# Fitting an antibody to the helices and strands of a HicA toxin

The surface covered by this antibody Fv had two parts: a helical face mixing hydrophobic and charged side chains, and a neighboring set of strands rich in histidine and arginine. It belonged to a bacterial HicA family toxin from a type II toxin-antitoxin system.

Target: MGKVERHELWMRLANRPNSVRLEELDQLLRLFGWELHNVRGSHHHYRRGAARLSIPLHRPTLKAVYVRRALAVMQEQIDDA

Starting antibody: VH: QVQLQESGPGLVAPSQSLSITCTVSGFSLSNRVVNWVRQPPGKGLEWLGMIDFKGDTDYNSALKSRLSISKDNSKSQVFLKMNSLHTDDTARYYCARTRGDYFEYWGQGTTLTVSS VL: DIVLTQSPASLSASVGETVTITCRASGNVFTYLAWYQQKQGKSPQLLVYYAENLADGVPSRFSGSGSGTQYSLKINSLQPDDFGSYYCQHYYEPEWTFGGGTKLEIK

Co-folded model of the target and the binder:
Amino acid sequence: MGKVERHELWMRLANRPNSVRLEELDQLLRLFGWELHNVRGSHHHYRRGAARLSIPLHRPTLKAVYVRRALAVMQEQIDDA
Amino acid sequence: QVQLQESGPGLVAPSQSLSITCTVSGFSLSNRVVNWVRQPPGKGLEWLGMIDFKGDTDYNSALKSRLSISKDNSKSQVFLKMNSLHTDDTARYYCARTRGDYFEYWGQGTTLTVSS
Amino acid sequence: DIVLTQSPASLSASVGETVTITCRASGNVFTYLAWYQQKQGKSPQLLVYYAENLADGVPSRFSGSGSGTQYSLKINSLQPDDFGSYYCQHYYEPEWTFGGGTKLEIK
């Protein structure tokens, strides 16, 4: 999936951070090169090189603060490139 | 290169309001999260709050009723406002850019003294 | 809130010694822990992130380690430039908190 497609998904989730399911955020994280390392309780721990990110699962949607943190980290990757 | 610089009034009377400006360069506020941290004289560091790339804010829950963080992306400025100042608010105030949620770049800080 | 307890609060050591500073968390922070150095009159500077990774430009005589609730910063071959205060900070879940600091004095 190209950089245009991951940017469009990023924008979609950024426009509705209080309505994001884990499956959607996982898809986006994987497009940005993150891998699920393990799950401890509700916390889904992702890694990308030395970088780490923890996403606690909530149903039906994730808490917006964790979605915003993940989006910010991915925005940092874009800005670094 | 990445720089942050705080500017503020220096001395403010109790019960007044504080306004401190963080001017940034070397990055866009539309791409990065900026935090505020303070340090009372001779004491440790206390996180105050943050503003993210979209302008959403989070605050230290103990201070939330008195804090407001805003920004102007076009001016590369982040603003910290604190109301109802006490002498206990005397501190050095820093803005810092994060990577993830740890503080990668810090400004030099500006000292606020709250005294009558 | 997760509380970080640093020890010791202060210590003195000679140039060339190895020192270790500890940070204990009241709950698991899963290596979401950073260390900062603050020299007298200066801003804090990042030393370590994610418990063990050195920030750019930090000398290799610094190292971080730990997991769960127990974390350490080690300084090998202490130099005169290393005196100052050291703070740990967690960022596992809101709110972000700092340890109380450790003041390192060079004999």
């Amino acid at each position: 999936m190209g950089k245009v497609e991951r940017h469009e998904l990023w924008m979609r989730l950024a426009n509705r951070p209080n309505s994001v399911r884990l499956e959607e955020l996982d898809q986006l994280l994987r497009l940005f090169g993150w891998e699920l390392h393990n799950v401890r309780g509700s916390h889904h721990h992702y890694r990308r090189g030395a970088a780490r990110l923890s996403i606690p699962l909530h149903r039906p949607t994730l808490k917006a603060v964790y979605v915003r943190r993940a989006l910010a980290v991915m925005q940092e990757q874009i800005d670094d490139a | 290169q990445v720089q942050l610089q705080e500017s503020g009034p220096g001395l403010v009377a109790p019960s007044q309001s504080l306004s401190i400006t963080c001017t940034v360069s070397g990055f866009s506020l539309s791409n990065r999260v900026v935090n505020w941290v303070r340090q009372p004289p001779g004491k440790g560091l206390e996180w105050l709050g943050m503003i993210d790339f979209k302008g959403d804010t989070d605050y230290n829950s103990a201070l939330k009723s008195r804090l407001s963080i805003s920004k102007d992306n076009s001016k590369s400025q982040v603003f910290l406002k604190m109301n109802s100042l006490h002498t206990d608010d005397t501190a050095r105030y820093y803005c810092a850019r994060t990577r993830g949620d740890y503080f990668e770049y810090w400004g030099q800080g500006t000292t606020l003294t709250v005294s009558s | 809130d997760i509380v970080l307890t640093q020890s010791p609060a202060s210590l003195s050591a000679s140039v060339g010694e190895t020192v270790t500073i500890t940070c204990r968390a009241s709950g698991n922070v899963f290596t979401y822990l950073a260390w900062y150095q603050q020299k007298q009159g200066k801003s804090p500077q990042l030393l370590v992130y994610y418990a063990e990774n050195l920030a750019d430009g930090v000398p290799s005589r610094f190292s971080g380690s730990g997991s769960g609730t127990q974390y350490s910063l080690k300084i090998n071959s202490l130099q005169p430039d290393d005196f100052g205060s050291y703070y740990c900070q967690h960022y596992y879940e809101p709110e972000w908190t700092f340890g109380g600091g450790t003041k390192l004095e060079i004999k």

All structures and outcomes here were computed predictions, and none was measured at the bench. Numbering is sequential along each chain. Antibody residues are marked VH or VL, and unmarked residues are the target's. Each candidate was built from and compared with the template, the best design up to that point.

## The helical face and its borders

The first candidate changed VH Asn31 to Tyr, VH Phe53 to Leu, VH Asp58 to Gly and VH Gly100 to Val, and ranked far lower. The original residues had contacted Trp10 and the helix from Arg68 to Asp79. The variant could not be placed reliably, so its contacts offered no explanation.

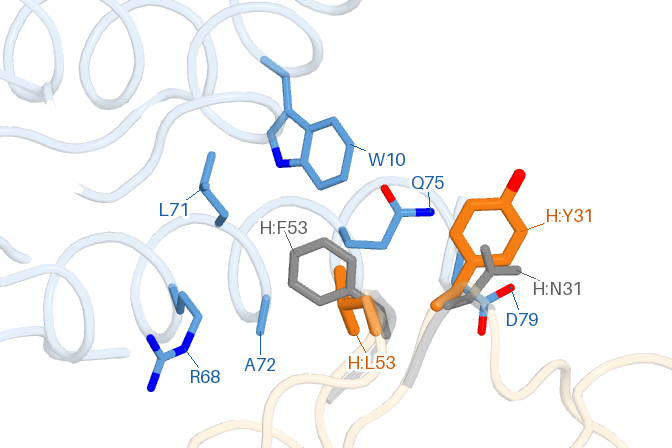
VH Asn31 to Tyr and VH Phe53 to Leu, laid onto the template's pose near Trp10 and Asp79, with old side chains gray, new ones orange and target residues blue. These views use one predicted model apiece and draw its polar contacts as dashes; the discussion ignores those that don't recur across predictions.

Changing VH Phe53 to Trp, VL Phe30 to His, VL Glu52 to Ser and VL Tyr92 to Phe brought a large predicted loss. The tryptophan reached Ala14 but left Trp10 and Ala72. The VL changes gave up packing against Arg40, a salt bridge to Arg52 and a hydrogen bond to His43, any of which could have mattered.

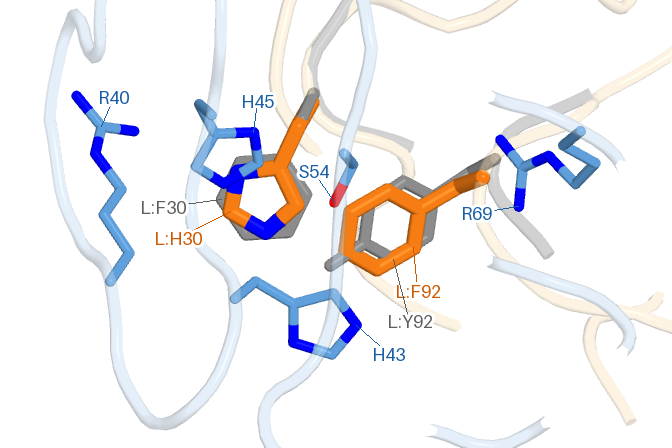
VL Tyr92 to Phe and VL Phe30 to His, beside Arg40, His43 and His45.

VH Lys54 to Ser, alone, was predicted to be severely damaging. Lysine had rested against Ala14, whereas serine only grazed Ala14 and Pro17, and hydrogen bonds to Gln75 and Glu76 disappeared elsewhere. Lysine's reach may have helped seat VH on the helices.

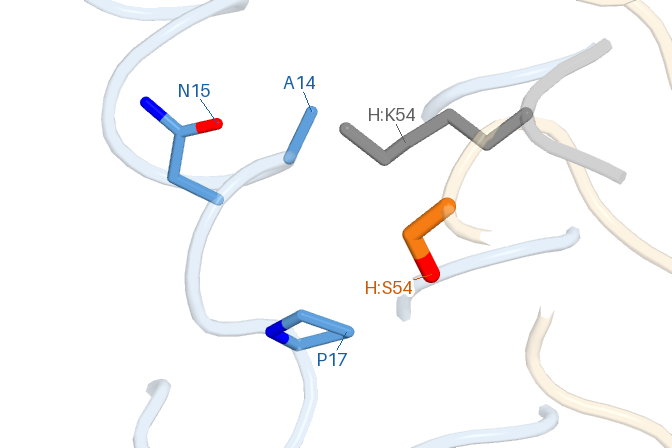
VH Lys54 to Ser, near Ala14, Asn15 and Pro17.

A candidate combining VH Asp56 to Glu, VL Tyr49 to Gly, VL Tyr50 to Arg and VL Tyr92 to Trp ranked lower. The glutamate scarcely met Arg68, and the arginine kept Arg52 but lost Ala50 and Ala51. The tryptophan added packing against Pro56 while giving up the His43 hydrogen bond.

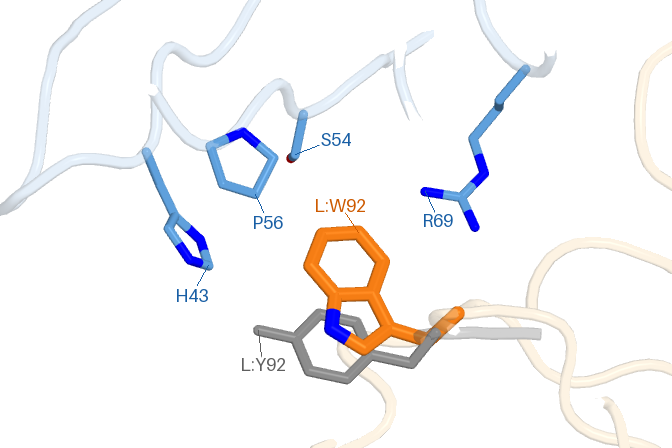
VL Tyr92 to Trp near His43, Ser54 and Pro56, with the old binder laid onto the new pose.

Together, VH Asn31 to Arg, VH Val33 to Thr, VH Asp56 to Ser and VH Asp58 to Glu ranked higher, and this candidate became the template. The arginine replaced a hydrogen bond to Asp79 with a salt bridge, and the serine gained a hydrogen bond to Arg68. The glutamate lay against Val65 in place of the old Arg68 salt bridge, while the threonine made no lasting contact. A positive charge plausibly suited the helix's acidic end, though no change was isolated.

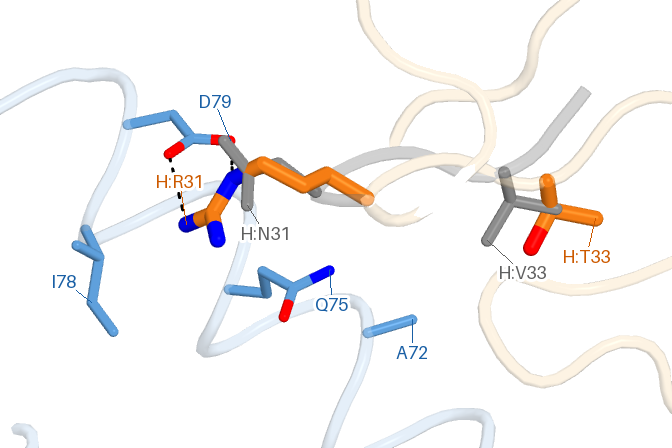
VH Asn31 to Arg and VH Val33 to Thr, near Ala72, Gln75 and Asp79.

VH Phe53 to Ser was computed to be unfavorable. The ring had nestled among Trp10, Arg68, Leu71 and Ala72, while serine offered only a hydrogen bond to Gln75. That polar contact apparently could not replace the burial of a largely hydrophobic patch.

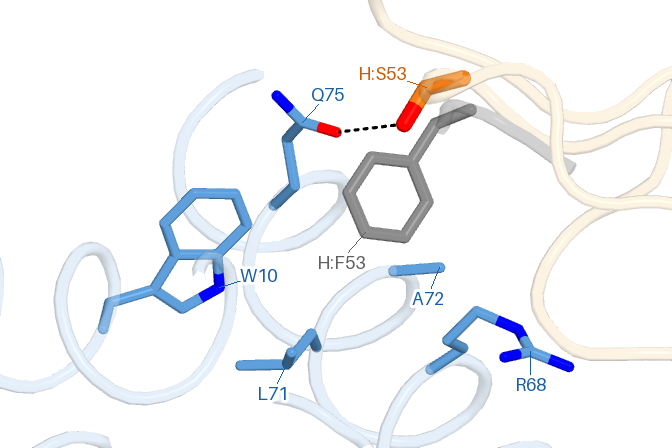
VH Phe53 to Ser, among Trp10, Leu71, Ala72 and Gln75.

## The first VL loop and the strands

VL Tyr32 to Met gave a predicted gain and was carried forward. Tyrosine had hydrogen-bonded to the backbone of Leu53 and Ser54, whereas methionine simply packed against Arg52 and Leu53. Nearby, VL Tyr92 switched its hydrogen bond from His43 to His45, and VL Glu52 lost its salt bridge. A flexible side chain may have fitted more comfortably, but the contacts alone did not explain the gain.

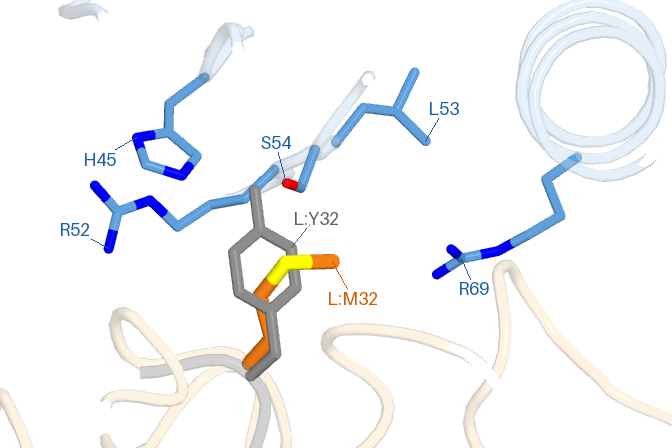
VL Tyr32 to Met, beside Arg52, Leu53 and Ser54.

Changing VL Thr31 to Gly left the ranking about level, and the template stayed. Both residues only brushed Arg52, suggesting that this side chain contributed little.

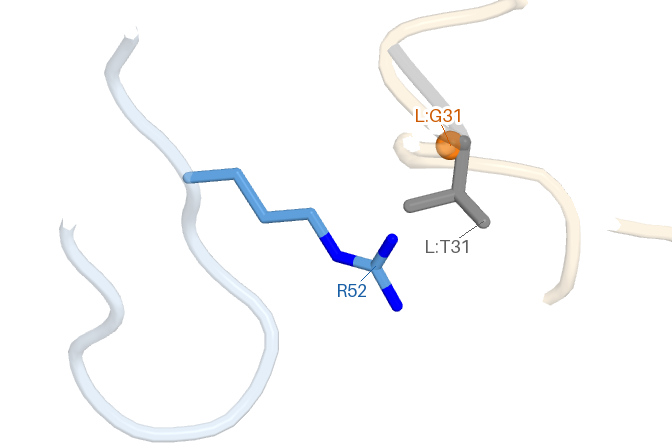
VL Thr31 to Gly, near Arg52.

VL Val29 to Ile was predicted to be tolerated but was not adopted. Neither residue held a contact with the target, which probably explained why an extra carbon mattered so little.

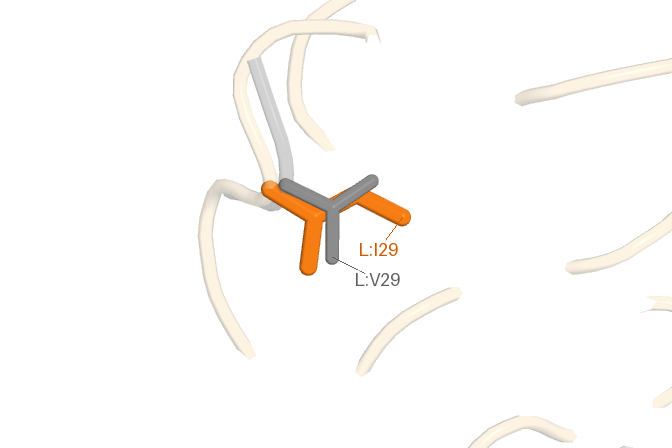
VL Val29 to Ile, with no target residue close enough to draw.

## Across the helices and strands

A large predicted loss followed VH Arg31 to Lys, VH Asp52 to Ala, VH Phe53 to Leu and VL Tyr92 to Pro. The first two changes removed salt bridges to Asp79 and Arg68, respectively. Leucine kept Trp10 and Ala72 but missed Arg68 and Leu71, and proline abandoned His43, His45 and Ser54. With both surfaces disturbed, no single cause stood out.

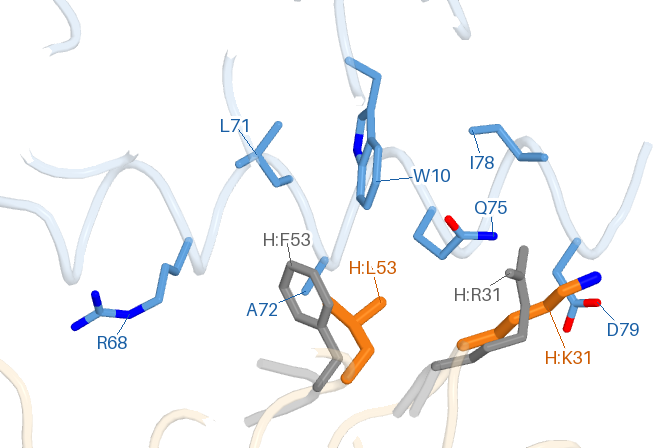
VH Phe53 to Leu and VH Arg31 to Lys, near Trp10, Leu71 and Asp79.

The candidate with VH Gly100 to Ala, VL Phe30 to Ile, VL Tyr50 to Trp and VL Trp96 to Arg ranked about the same and was set aside. Alanine preserved the backbone hydrogen bond to Glu76, and the new tryptophan still covered Ala50, Ala51 and Arg52. Isoleucine lost Arg40 and the arginine put a like charge near Arg69, yet there was no clear net cost.

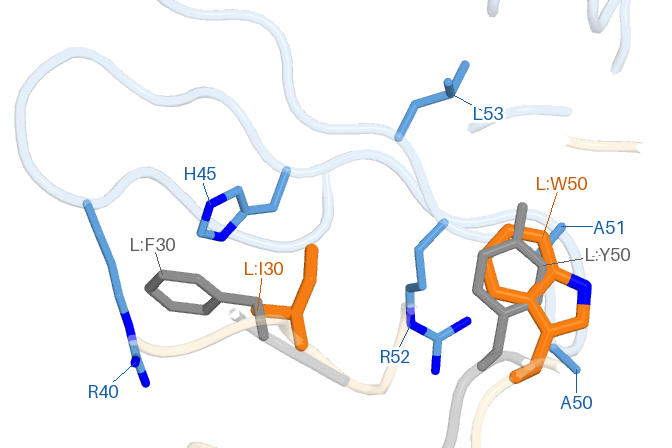
VL Tyr50 to Trp and VL Phe30 to Ile, near Arg40, His45 and Ala50 through Arg52.

VH Arg31 to Thr, VH Glu58 to Gln, VH Asp101 to Phe and VL Tyr50 to Ser were together computed to be strongly unfavorable. The template's salt bridges from these VH positions to Asp79, Arg68 and Arg69 vanished, and serine covered less of the target than tyrosine had. The phenylalanine's packing against Leu53, Arg69 and Val73 evidently did not compensate.

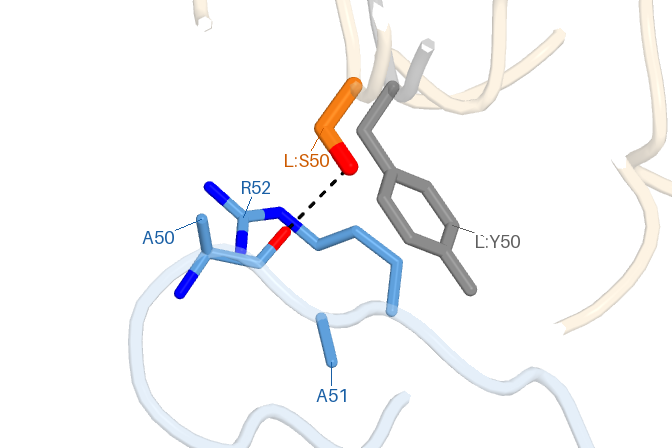
VL Tyr50 to Ser, beside Ala50, Ala51 and Arg52.

The combination of VH Asp101 to Leu, VH Glu104 to Gln, VL Val29 to Ile and VL Trp96 to Asp was predicted to be advantageous and became the template. Leucine traded the Arg69 salt bridge for packing against Arg69 and Val73. The other new residues made no persistent contact, but VL Pro94 met Val65 and Arg69 as the tryptophan's contact with Arg69 disappeared. Arginine's hydrocarbon stem can accept nonpolar neighbors, which may have contributed, although the gain belonged to the whole set.

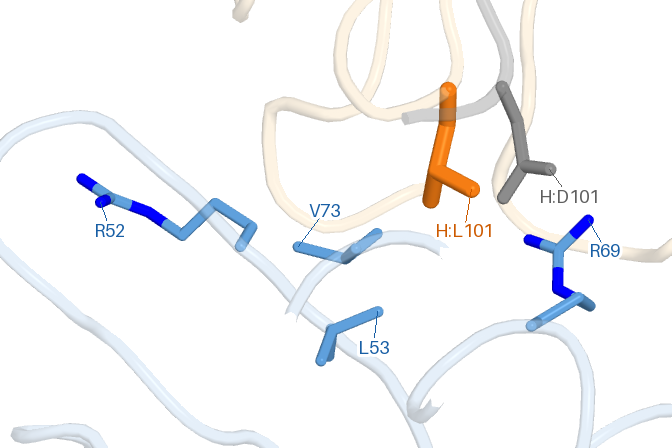
VH Asp101 to Leu, near Leu53, Arg69 and Val73.

On its own, VL Tyr50 to Arg ranked far lower. Contact with Ala50 and Ala51 survived, but packing against Arg52 did not. Losing the ring and bringing a positive charge toward another arginine were both plausible causes.

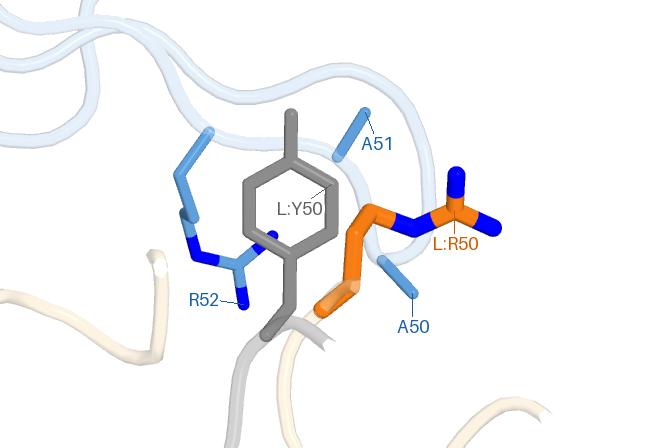
VL Tyr50 to Arg, beside Ala50, Ala51 and Arg52.

## Around Trp10 and Arg68

Changing VH Asp52 to Thr, VH Phe53 to Ser, VH Arg99 to Glu and VL Glu93 to Gly produced a steep predicted loss. Threonine dropped the Arg68 salt bridge, and serine again exchanged the hydrophobic patch for Gln75. The charge reversal broke a salt bridge to Asp80 and placed an acid near Glu76. The glycine, like its predecessor, hardly reached the target.

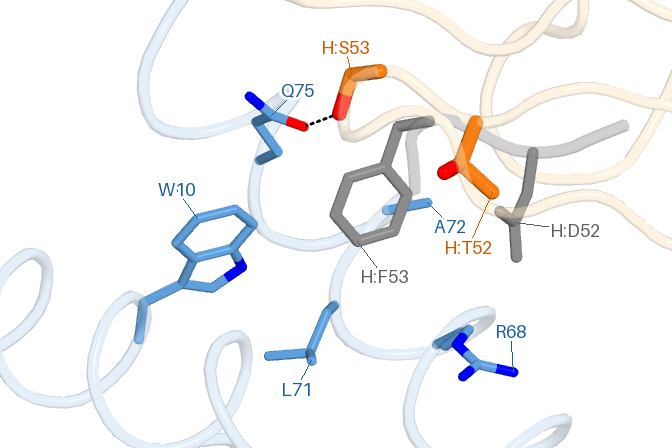
VH Phe53 to Ser and VH Asp52 to Thr, near Trp10, Arg68 and Gln75.

With VH Phe53 to Asn, VH Glu58 to Leu, VL Phe30 to Thr and VL Tyr50 to Asp, the design ranked lower. Asparagine also left the patch for a hydrogen bond to Gln75, and leucine only skimmed Val65. Threonine lost Arg40, and aspartate held Arg52 without Ala50 or Ala51. Replacing three rings with small polar groups probably sacrificed too much packing.

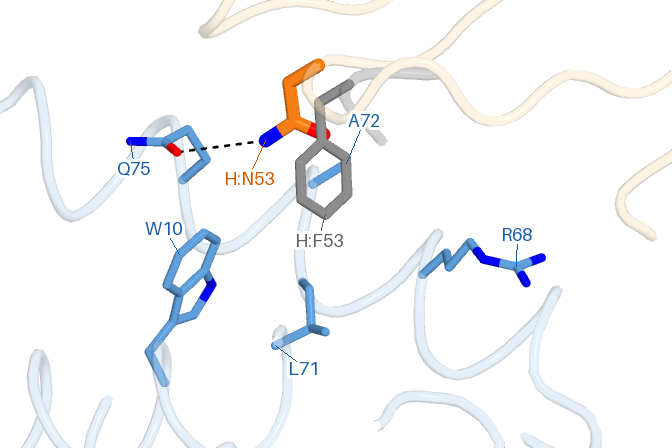
VH Phe53 to Asn, among Trp10, Leu71, Ala72 and Gln75.

## The whole interface

The best design was the template established when VH Leu101 arrived. It also carried VH Arg31, VH Thr33, VH Ser56, VH Glu58, VH Gln104, VL Ile29, VL Met32 and VL Asp96. It ranked far above the start, with a confidently predicted interface.

Final antibody: VH: QVQLQESGPGLVAPSQSLSITCTVSGFSLSRRTVNWVRQPPGKGLEWLGMIDFKGSTEYNSALKSRLSISKDNSKSQVFLKMNSLHTDDTARYYCARTRGLYFQYWGQGTTLTVSS VL: DIVLTQSPASLSASVGETVTITCRASGNIFTMLAWYQQKQGKSPQLLVYYAENLADGVPSRFSGSGSGTQYSLKINSLQPDDFGSYYCQHYYEPEDTFGGGTKLEIK

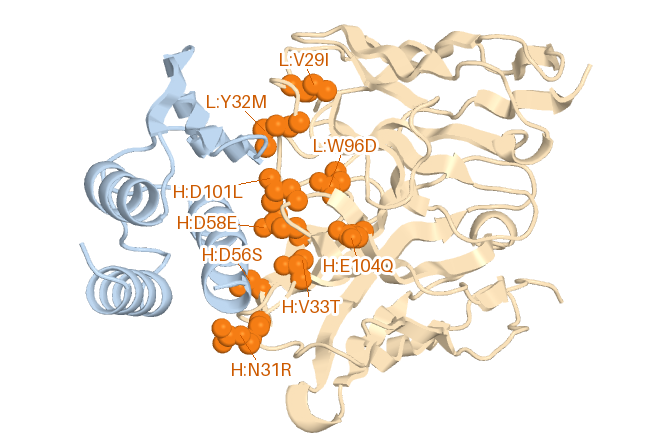
The final complex, with the target pale blue, the binder pale orange and side chains that differ from the start as orange spheres.

On the helices, the predictions favored VH Phe53 in the patch around Trp10 and Leu71, with the long VH Lys54 reaching Ala14. Complementary partners flanked them: VH Arg31, VH Arg32 and VH Arg99 for Asp79 and Asp80, and VH Asp52 and VH Ser56 for Arg68. Nonpolar VH Leu101 appeared to suit Arg69 and Val73. Support for these flanking roles came only from contacts and grouped changes.

Along the strands, the predictions favored methionine over tyrosine at VL position 32 and an aromatic ring at VL position 50, with VL Tyr92 retained against His43, His45 and Ser54. They argued against small polar residues at VH positions 53 and 54, against arginine at VL position 50 and, less directly, against removing several salt bridges at once.